A surface that mixes lysines and histidines with leucines, prolines and tyrosines poses a double chemical problem: a binder must cover the oily groups without stranding the polar ones away from water or a partner. Such a site lies on the DUF3135 domain-containing protein from Idiomarinaceae, the target here for an 87-residue helical minibinder.

Target sequence: MNQPYYPVRNRRPQRERKPKPENLSYFEQAFSCLKQAPERIEILRENLAHYQQKKHLPKSAKAAITRFEYLLAVTEDPEEMERRVMEDSYEGRKFRQMPLLLKGLCPE

Starting binder: PTLEELKEIVEEIVEIVKEYMQNWGNPRSVKADIRWFRRKLRIIKEQLRELKREYEDDEEKLKEIEELIKKVEQLIEFFEDFIELLS

This is the structural model for those sequences.
């Protein structure tokens, strides 16, 4: 924090509390299904490949796709994936911006 | 952008939104994404209106453009209904 930076006067609105987490039950259920049957990671890979081909997506969705690509390159452990995606943090929220990546992980 | 390019964009938007409708699981980010697609369609509608001015002497092309505008208007109304459902 000891870096010089912009003028110090509190010229913007008071900093609010961080945003409350969104409803996470969809993601929790998807990871529960993946943990029960880890071979379903192939469904996640198929979804990733499918949405990587799309040109007309919101920037937040494209960023989430890229984050999942990196995540799958560094781990195949469903527990580690769940911890990173479900983290109550900026990084976790960024993972969660493309829920379609998790479609099909839970059986009908 | 050309008429064919605009047709392709509309087709991709429809495909993606169908996938949201089939697989959404009620996450909050779906509503924001559908709003993004609706804004994209509104932009495409204005681009189509501009294309009509470029092709004012080509009746067949004008008819194609008007049919796509009508389709885009119907999609916007459908997305508005879907956004309301998600609210």
């Amino acid at each position: 924090m000891n870096q010089p930076y912009y003028p110090v006067r509190n010229r913007r609105p008071q900093r609010e509390r961080k945003p409350k987490p969104e409803n996470l039950s969809y993601f929790e259920q998807a990871f529960s299904c993946l943990k029960q049957a880890p071979e379903r990671i192939e469904i996640l890979r198929e979804n990733l490949a499918h949405y990587q081909q799309k040109k007309h997506l919101p920037k937040s969705a494209k960023a989430a796709i890229t984050r999942f690509e990196y995540l799958l390159a560094v781990t195949e452990d469903p527990e580690e994936m769940e911890r990173r995606v479900m983290e109550d943090s900026y990084e976790g929220r960024k993972f969660r911006q493309m829920p379609l990546l998790l479609k099909g992980l839970c059986p009908e | 952008p050309t008429l064919e390019e605009l047709k392709e964009i509309v087709e991709e938007i429809v495909e993606i939104v169908k996938e949201y409708m089939q697989n959404w699981g009620n996450p909050r980010s779906v509503k924001a994404d559908i709003r993004w697609f609706r804004r994209k369609l509104r932009i495409i509608k204005e681009q189509l209106r501009e294309l009509k001015r470029e092709y004012e002497d080509d009746e067949e092309k004008l008819k194609e453009i008007e049919e796509l505008i009508k389709k885009v208007e119907q999609l916007i109304e459908f997305f508005e209904d879907f956004i309301e459902l998600l609210s």

Each candidate makes substitutions in the baseline, the best design so far. All structures are computed, and all outcomes come from comparing the scores of predicted interfaces, not from measurement.

## Candidate 1: positions 19 and 27

Binder E19, in helix 1, hydrogen-bonds to target H50 and Y51, while binder loop residue P27 has no stable contact. What happens with E to H at position 19 and P to A at position 27?

Prediction: The pair is expected to hurt. The binder docks differently, H19 lacks a lasting partner, and the A27 backbone hydrogen-bonds to target E22. Losing the glutamate's bonds may be responsible, though neither substitution is isolated.

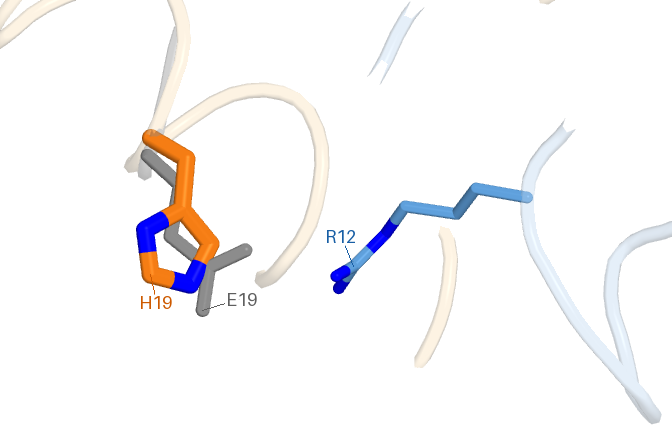
E to H at position 19 near target R12, with the old binder overlaid on the new pose (old side chain gray, new orange, target blue). Only one of the repeated predictions is pictured each time, with dashes for its possible hydrogen bonds; some don't hold up in repeat predictions, and the text doesn't count them.

## Candidate 2: position 20

Binder Y20, in helix 1, rests against target L100. How does Y to M at position 20 fare?

Prediction: It is inferior by the score. Methionine still reaches L100, but a flexible chain may cover it less well than a flat ring.

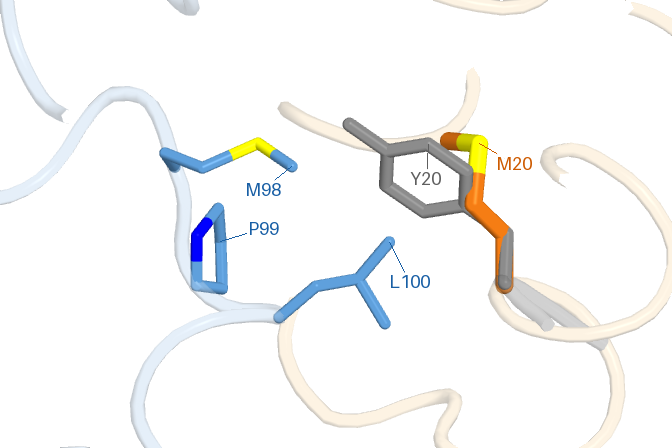
Y to M at position 20, with target M98, P99 and L100.

## Candidate 3: position 16

Binder I16, in helix 1, lies against target K54 and L57. What does I to V at position 16 do?

Prediction: It is predicted to boost binding and joins the baseline. Valine keeps both contacts with one carbon fewer, so it may fit the space more comfortably.

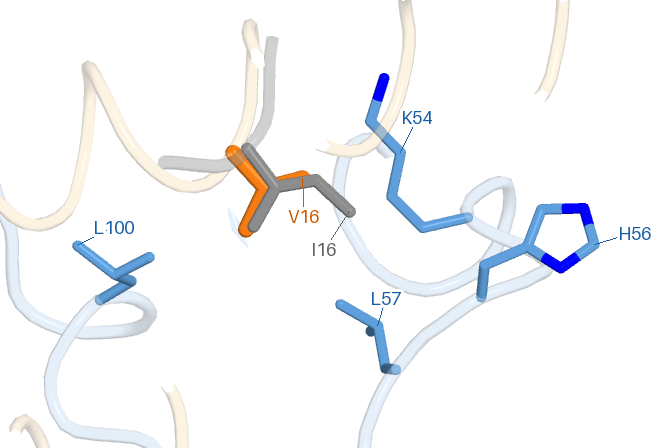
I to V at position 16, with target K54, H56, L57 and L100.

## Candidate 4: position 9

Binder I9, in helix 1, touches target H56. What follows from I to L at position 9?

Prediction: The candidate is a far poorer predicted binder. It cannot be placed reliably on the target. Leucine branches farther from the backbone than isoleucine, so shape may matter here.

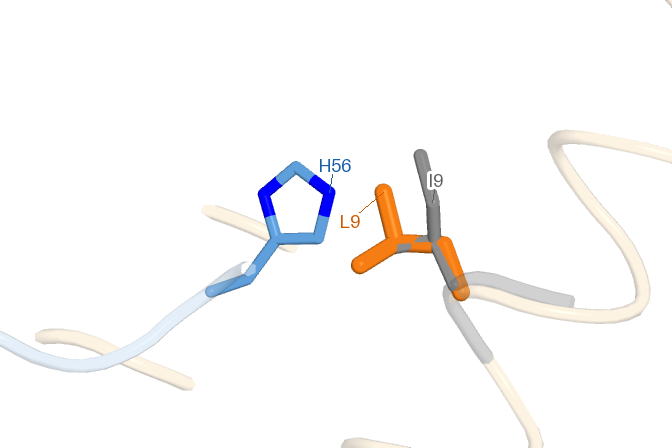
I to L at position 9, with target H56.

## Candidate 5: positions 25 and 63

Binder loop residue G25 grazes target N23 and Y26, while binder K63, in helix 3, has no regular partner. What about G to Q at position 25 with K to R at position 63?

Prediction: The pair is superior by the score, and both carry forward. Q25 only brushes target Y26 and R63 stays unengaged, but binder S29 now meets target Q97. The loop may settle differently, though neither substitution can be credited alone.

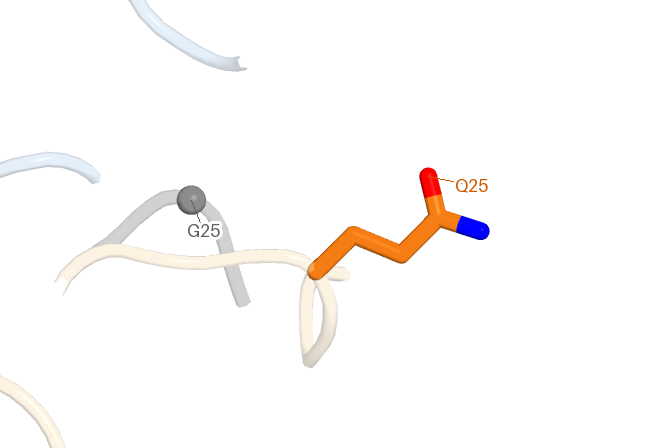
G to Q at position 25, with the old binder overlaid on the new pose and no target residue close enough to draw.

## Candidate 6: positions 20 and 26

Binder Y20 touches target L100, while binder loop residue N26 makes no sustained contact. How do Y to W at position 20 and N to F at position 26 fare together?

Prediction: They are expected to hurt greatly. No dependable pose emerges, so contacts cannot say which larger side chain is responsible.

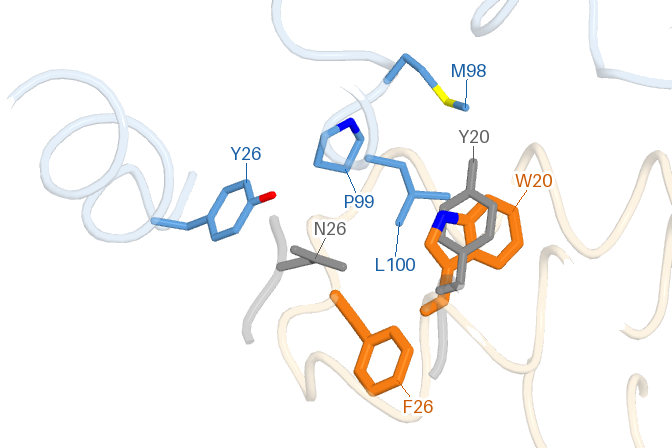
Y to W at position 20 and N to F at position 26, with target Y26, M98, P99 and L100.

## Candidate 7: position 20

What does Y to W at position 20 do alone, replacing the ring against target L100?

Prediction: It is predicted to bind much worse. Placement is again uncertain. Since methionine also loses ground, the site may prefer tyrosine's particular shape or its hydroxyl.

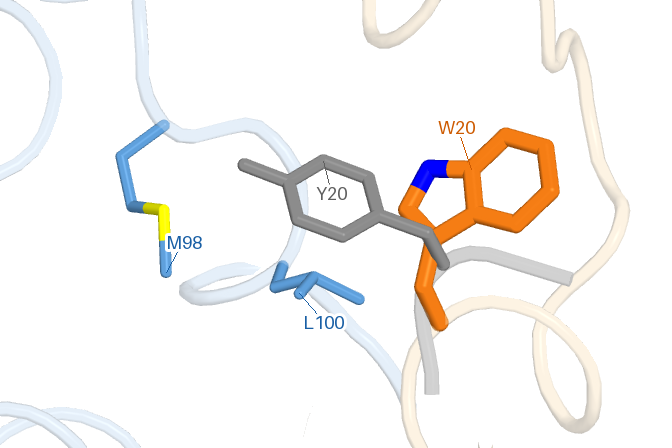
Y to W at position 20, with target M98 and L100.

## Candidate 8: position 26

And N to F at position 26 alone, where the binder's asparagine has no steady partner?

Prediction: This is far inferior by the score. F26 lies against target Y26, P99 and L100, while binder S29 loses target Q97. The ring may gain its contacts by disturbing the loop's fit.

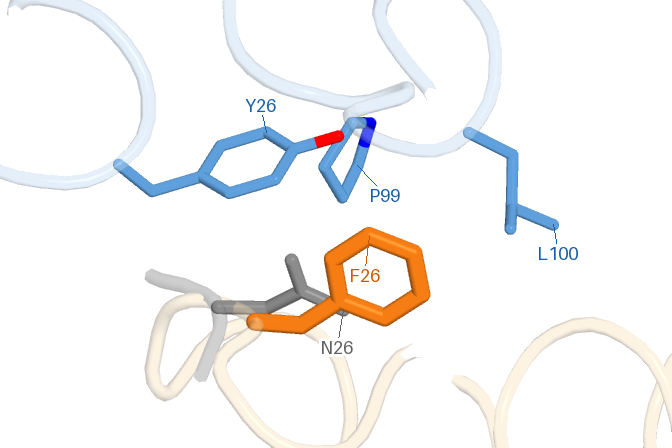
N to F at position 26, with target Y26, P99 and L100.

## Candidate 9: positions 9 and 32

Binder I9 touches target H56, while binder A32, in helix 2, has no persistent contact. What comes of I to L at position 9 with A to R at position 32?

Prediction: The pair is predicted to diminish binding. L9 keeps H56, and R32 hydrogen-bonds to target S60 and Q97, including the latter's backbone. However, binder E12 and S29 stop packing against target H56 and Q97, respectively, which may outweigh the gain.

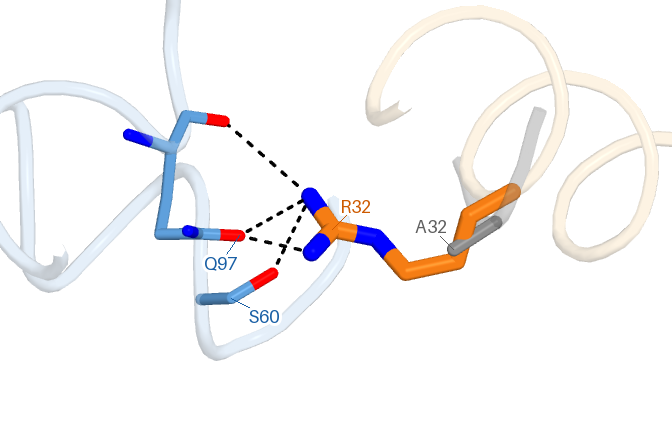
A to R at position 32, with target S60 and Q97.

## Candidate 10: positions 23 and 26

In the binder's loop, N23 contacts target L100 and K103, while N26 is unengaged. What about N to T at position 23 with N to Q at position 26?

Prediction: The result is a poorer predicted binder. T23 only skims target Y26, L100 and K103, and Q26 finds no stable partner. Threonine's shorter reach is a possible, unisolated cause.

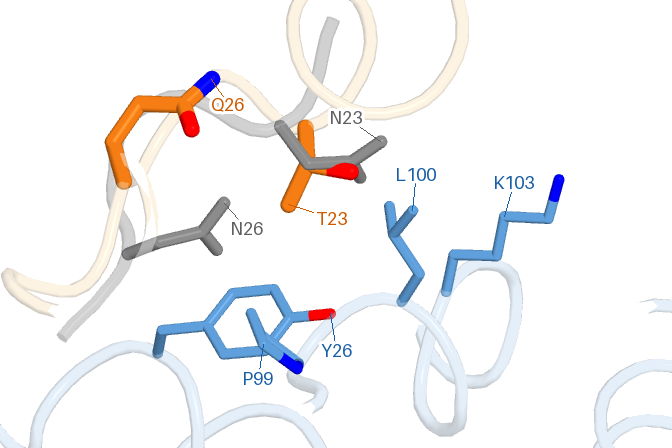
N to T at position 23 and N to Q at position 26, with target Y26, P99, L100 and K103.

## Candidate 11: position 9

How does I to L at position 9, beside target H56, fare alone on the current baseline?

Prediction: It is expected to hurt badly. L9 retains H56, but binder S29 loses target Q97 and binder F37 loses target P58, suggesting that leucine shifts the wider fit. Candidate 9's milder loss hints that R32 partly compensates.

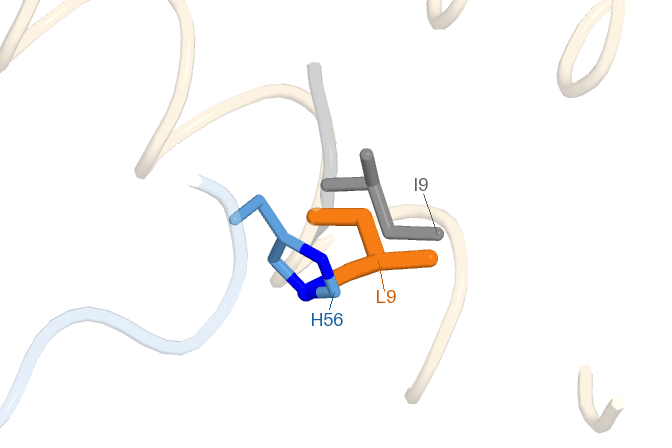
I to L at position 9, with target H56.

## Candidate 12: position 12

Binder E12, in helix 1, lies against target K54 and H56 and hydrogen-bonds to the backbone of K55 and H56. What does E to Q at position 12 do?

Prediction: It is predicted to bind worse. Glutamine keeps those contacts, though binder S29 loses target Q97. Negative charge probably suits this lysine-bearing loop.

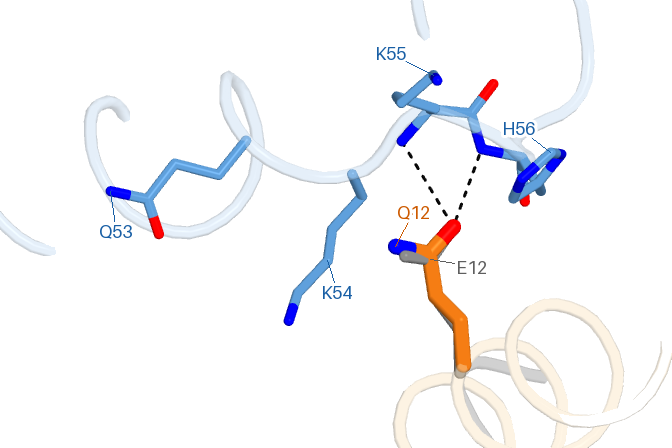
E to Q at position 12, with target Q53, K54, K55 and H56.

## Candidate 13: position 29

Binder S29, in helix 2, meets target Q97. What follows from S to I at position 29?

Prediction: The score is essentially unchanged, and the baseline stays. I29 touches target Q97 and P99, but binder P27 loses target Y26 and P99, so gain and loss may cancel.

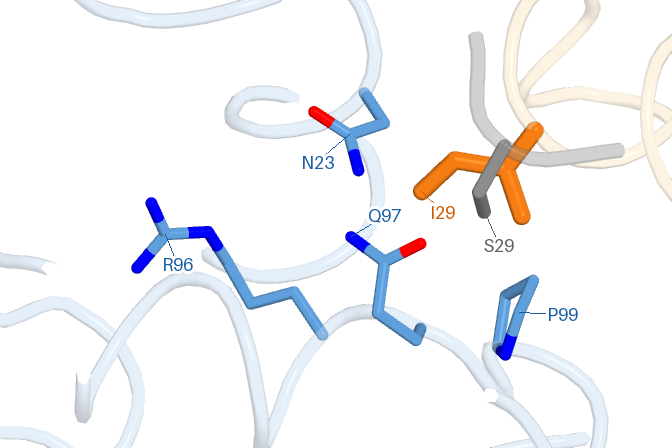
S to I at position 29, with target N23, R96, Q97 and P99.

## Candidate 14: positions 19 and 42

Binder E19 hydrogen-bonds to target H50 and Y51 and now forms a salt bridge with target K103. Binder R42, in helix 2, is unengaged. How do E to K at position 19 and R to H at position 42 fare?

Prediction: Together they are inferior by the score. The pose changes, and neither new residue holds a contact. As in candidate 1, losing the glutamate is a plausible but unproven cause.

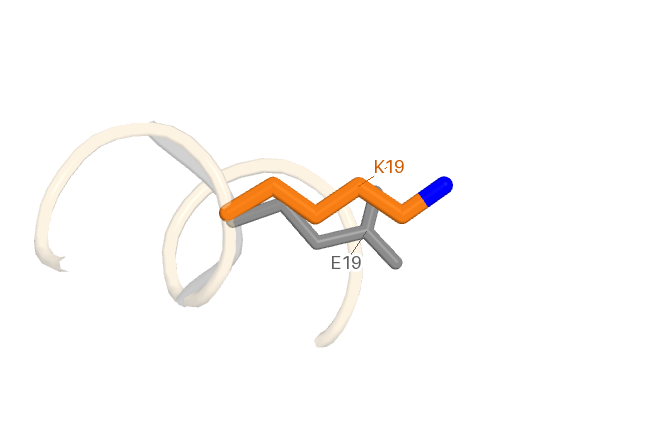
E to K at position 19, with the old binder overlaid on the new pose and no target residue close enough to draw.

## Candidate 15: positions 20 and 27

Binder Y20 touches target L100, and binder P27 now sits against target Y26, F27 and P99. What about Y to M at position 20 with P to H at position 27?

Prediction: They are predicted to diminish binding sharply. The binder repositions, with M20 on target Y6 and H27 grazing target K20. Removing both rings may cost it two hydrophobic footholds.

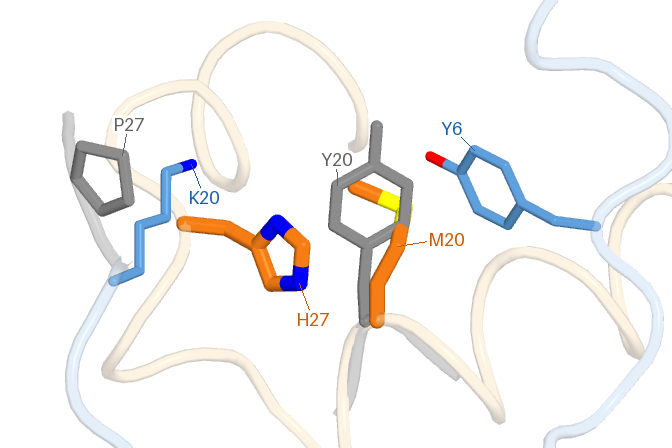
P to H at position 27 and Y to M at position 20, with target Y6 and K20 and the old binder overlaid on the new pose.

## Candidate 16: position 23

Binder loop residue N23 contacts target L100 and K103. What does N to M at position 23 do?

Prediction: It is expected to help and enters the baseline. M23 nestles against target Y26, P99 and L100, a hydrophobic patch that likely suits its flexible, nonpolar chain. Binder W24 also gains target C106, while binder Q25 touches target S25 and hydrogen-bonds to target Q29.

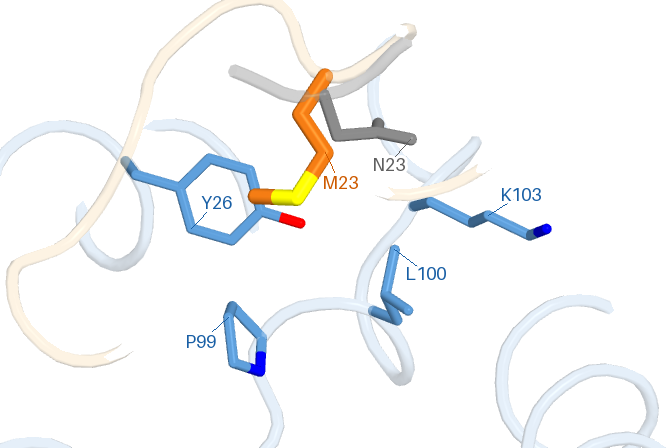
N to M at position 23, with target Y26, P99, L100 and K103.

## What the target wants

Candidate 16 is the best design overall. Carrying V16, M23, Q25 and R63, it is predicted to bind far better than the start, with a confidently modelled interface.

Final binder: PTLEELKEIVEEIVEVVKEYMQMWQNPRSVKADIRWFRRKLRIIKEQLRELKREYEDDEEKLREIEELIKKVEQLIEFFEDFIELLS

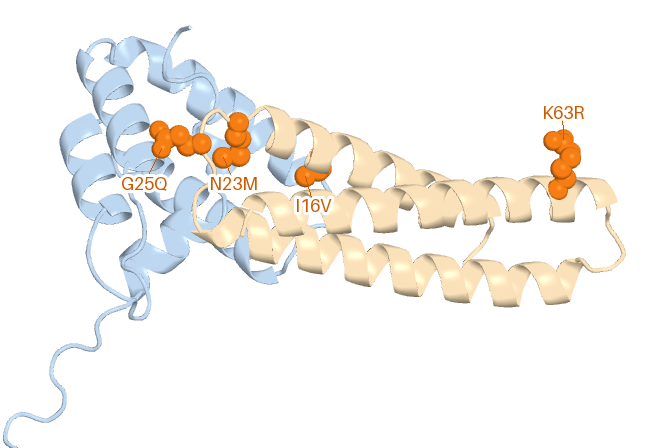
The final complex, with the target pale blue, the binder pale orange and side chains that differ from the start as orange spheres.

Along binder helix 1, the predictions favor specific shapes: isoleucine at 9 against target H56, compact valine at 16 against K54 and L57, and tyrosine at 20 against L100. They also favor glutamate at 12, by the target's lysine-bearing loop, and probably at 19, facing target H50, Y51 and K103. In helix 2, binder D33, W36 and F37 cover target P58, though no candidate varies them.

In the binder's loop, the predictions favor methionine at 23 against the target's Y26, P99 and L100 patch, with less direct support for glutamine at 25 and proline at 27. They argue against leucine at 9, methionine or tryptophan at 20, phenylalanine at 26, and removing the negative charge at 12 or, less certainly, 19. Nor do they reward new contacts that come at the expense of existing ones.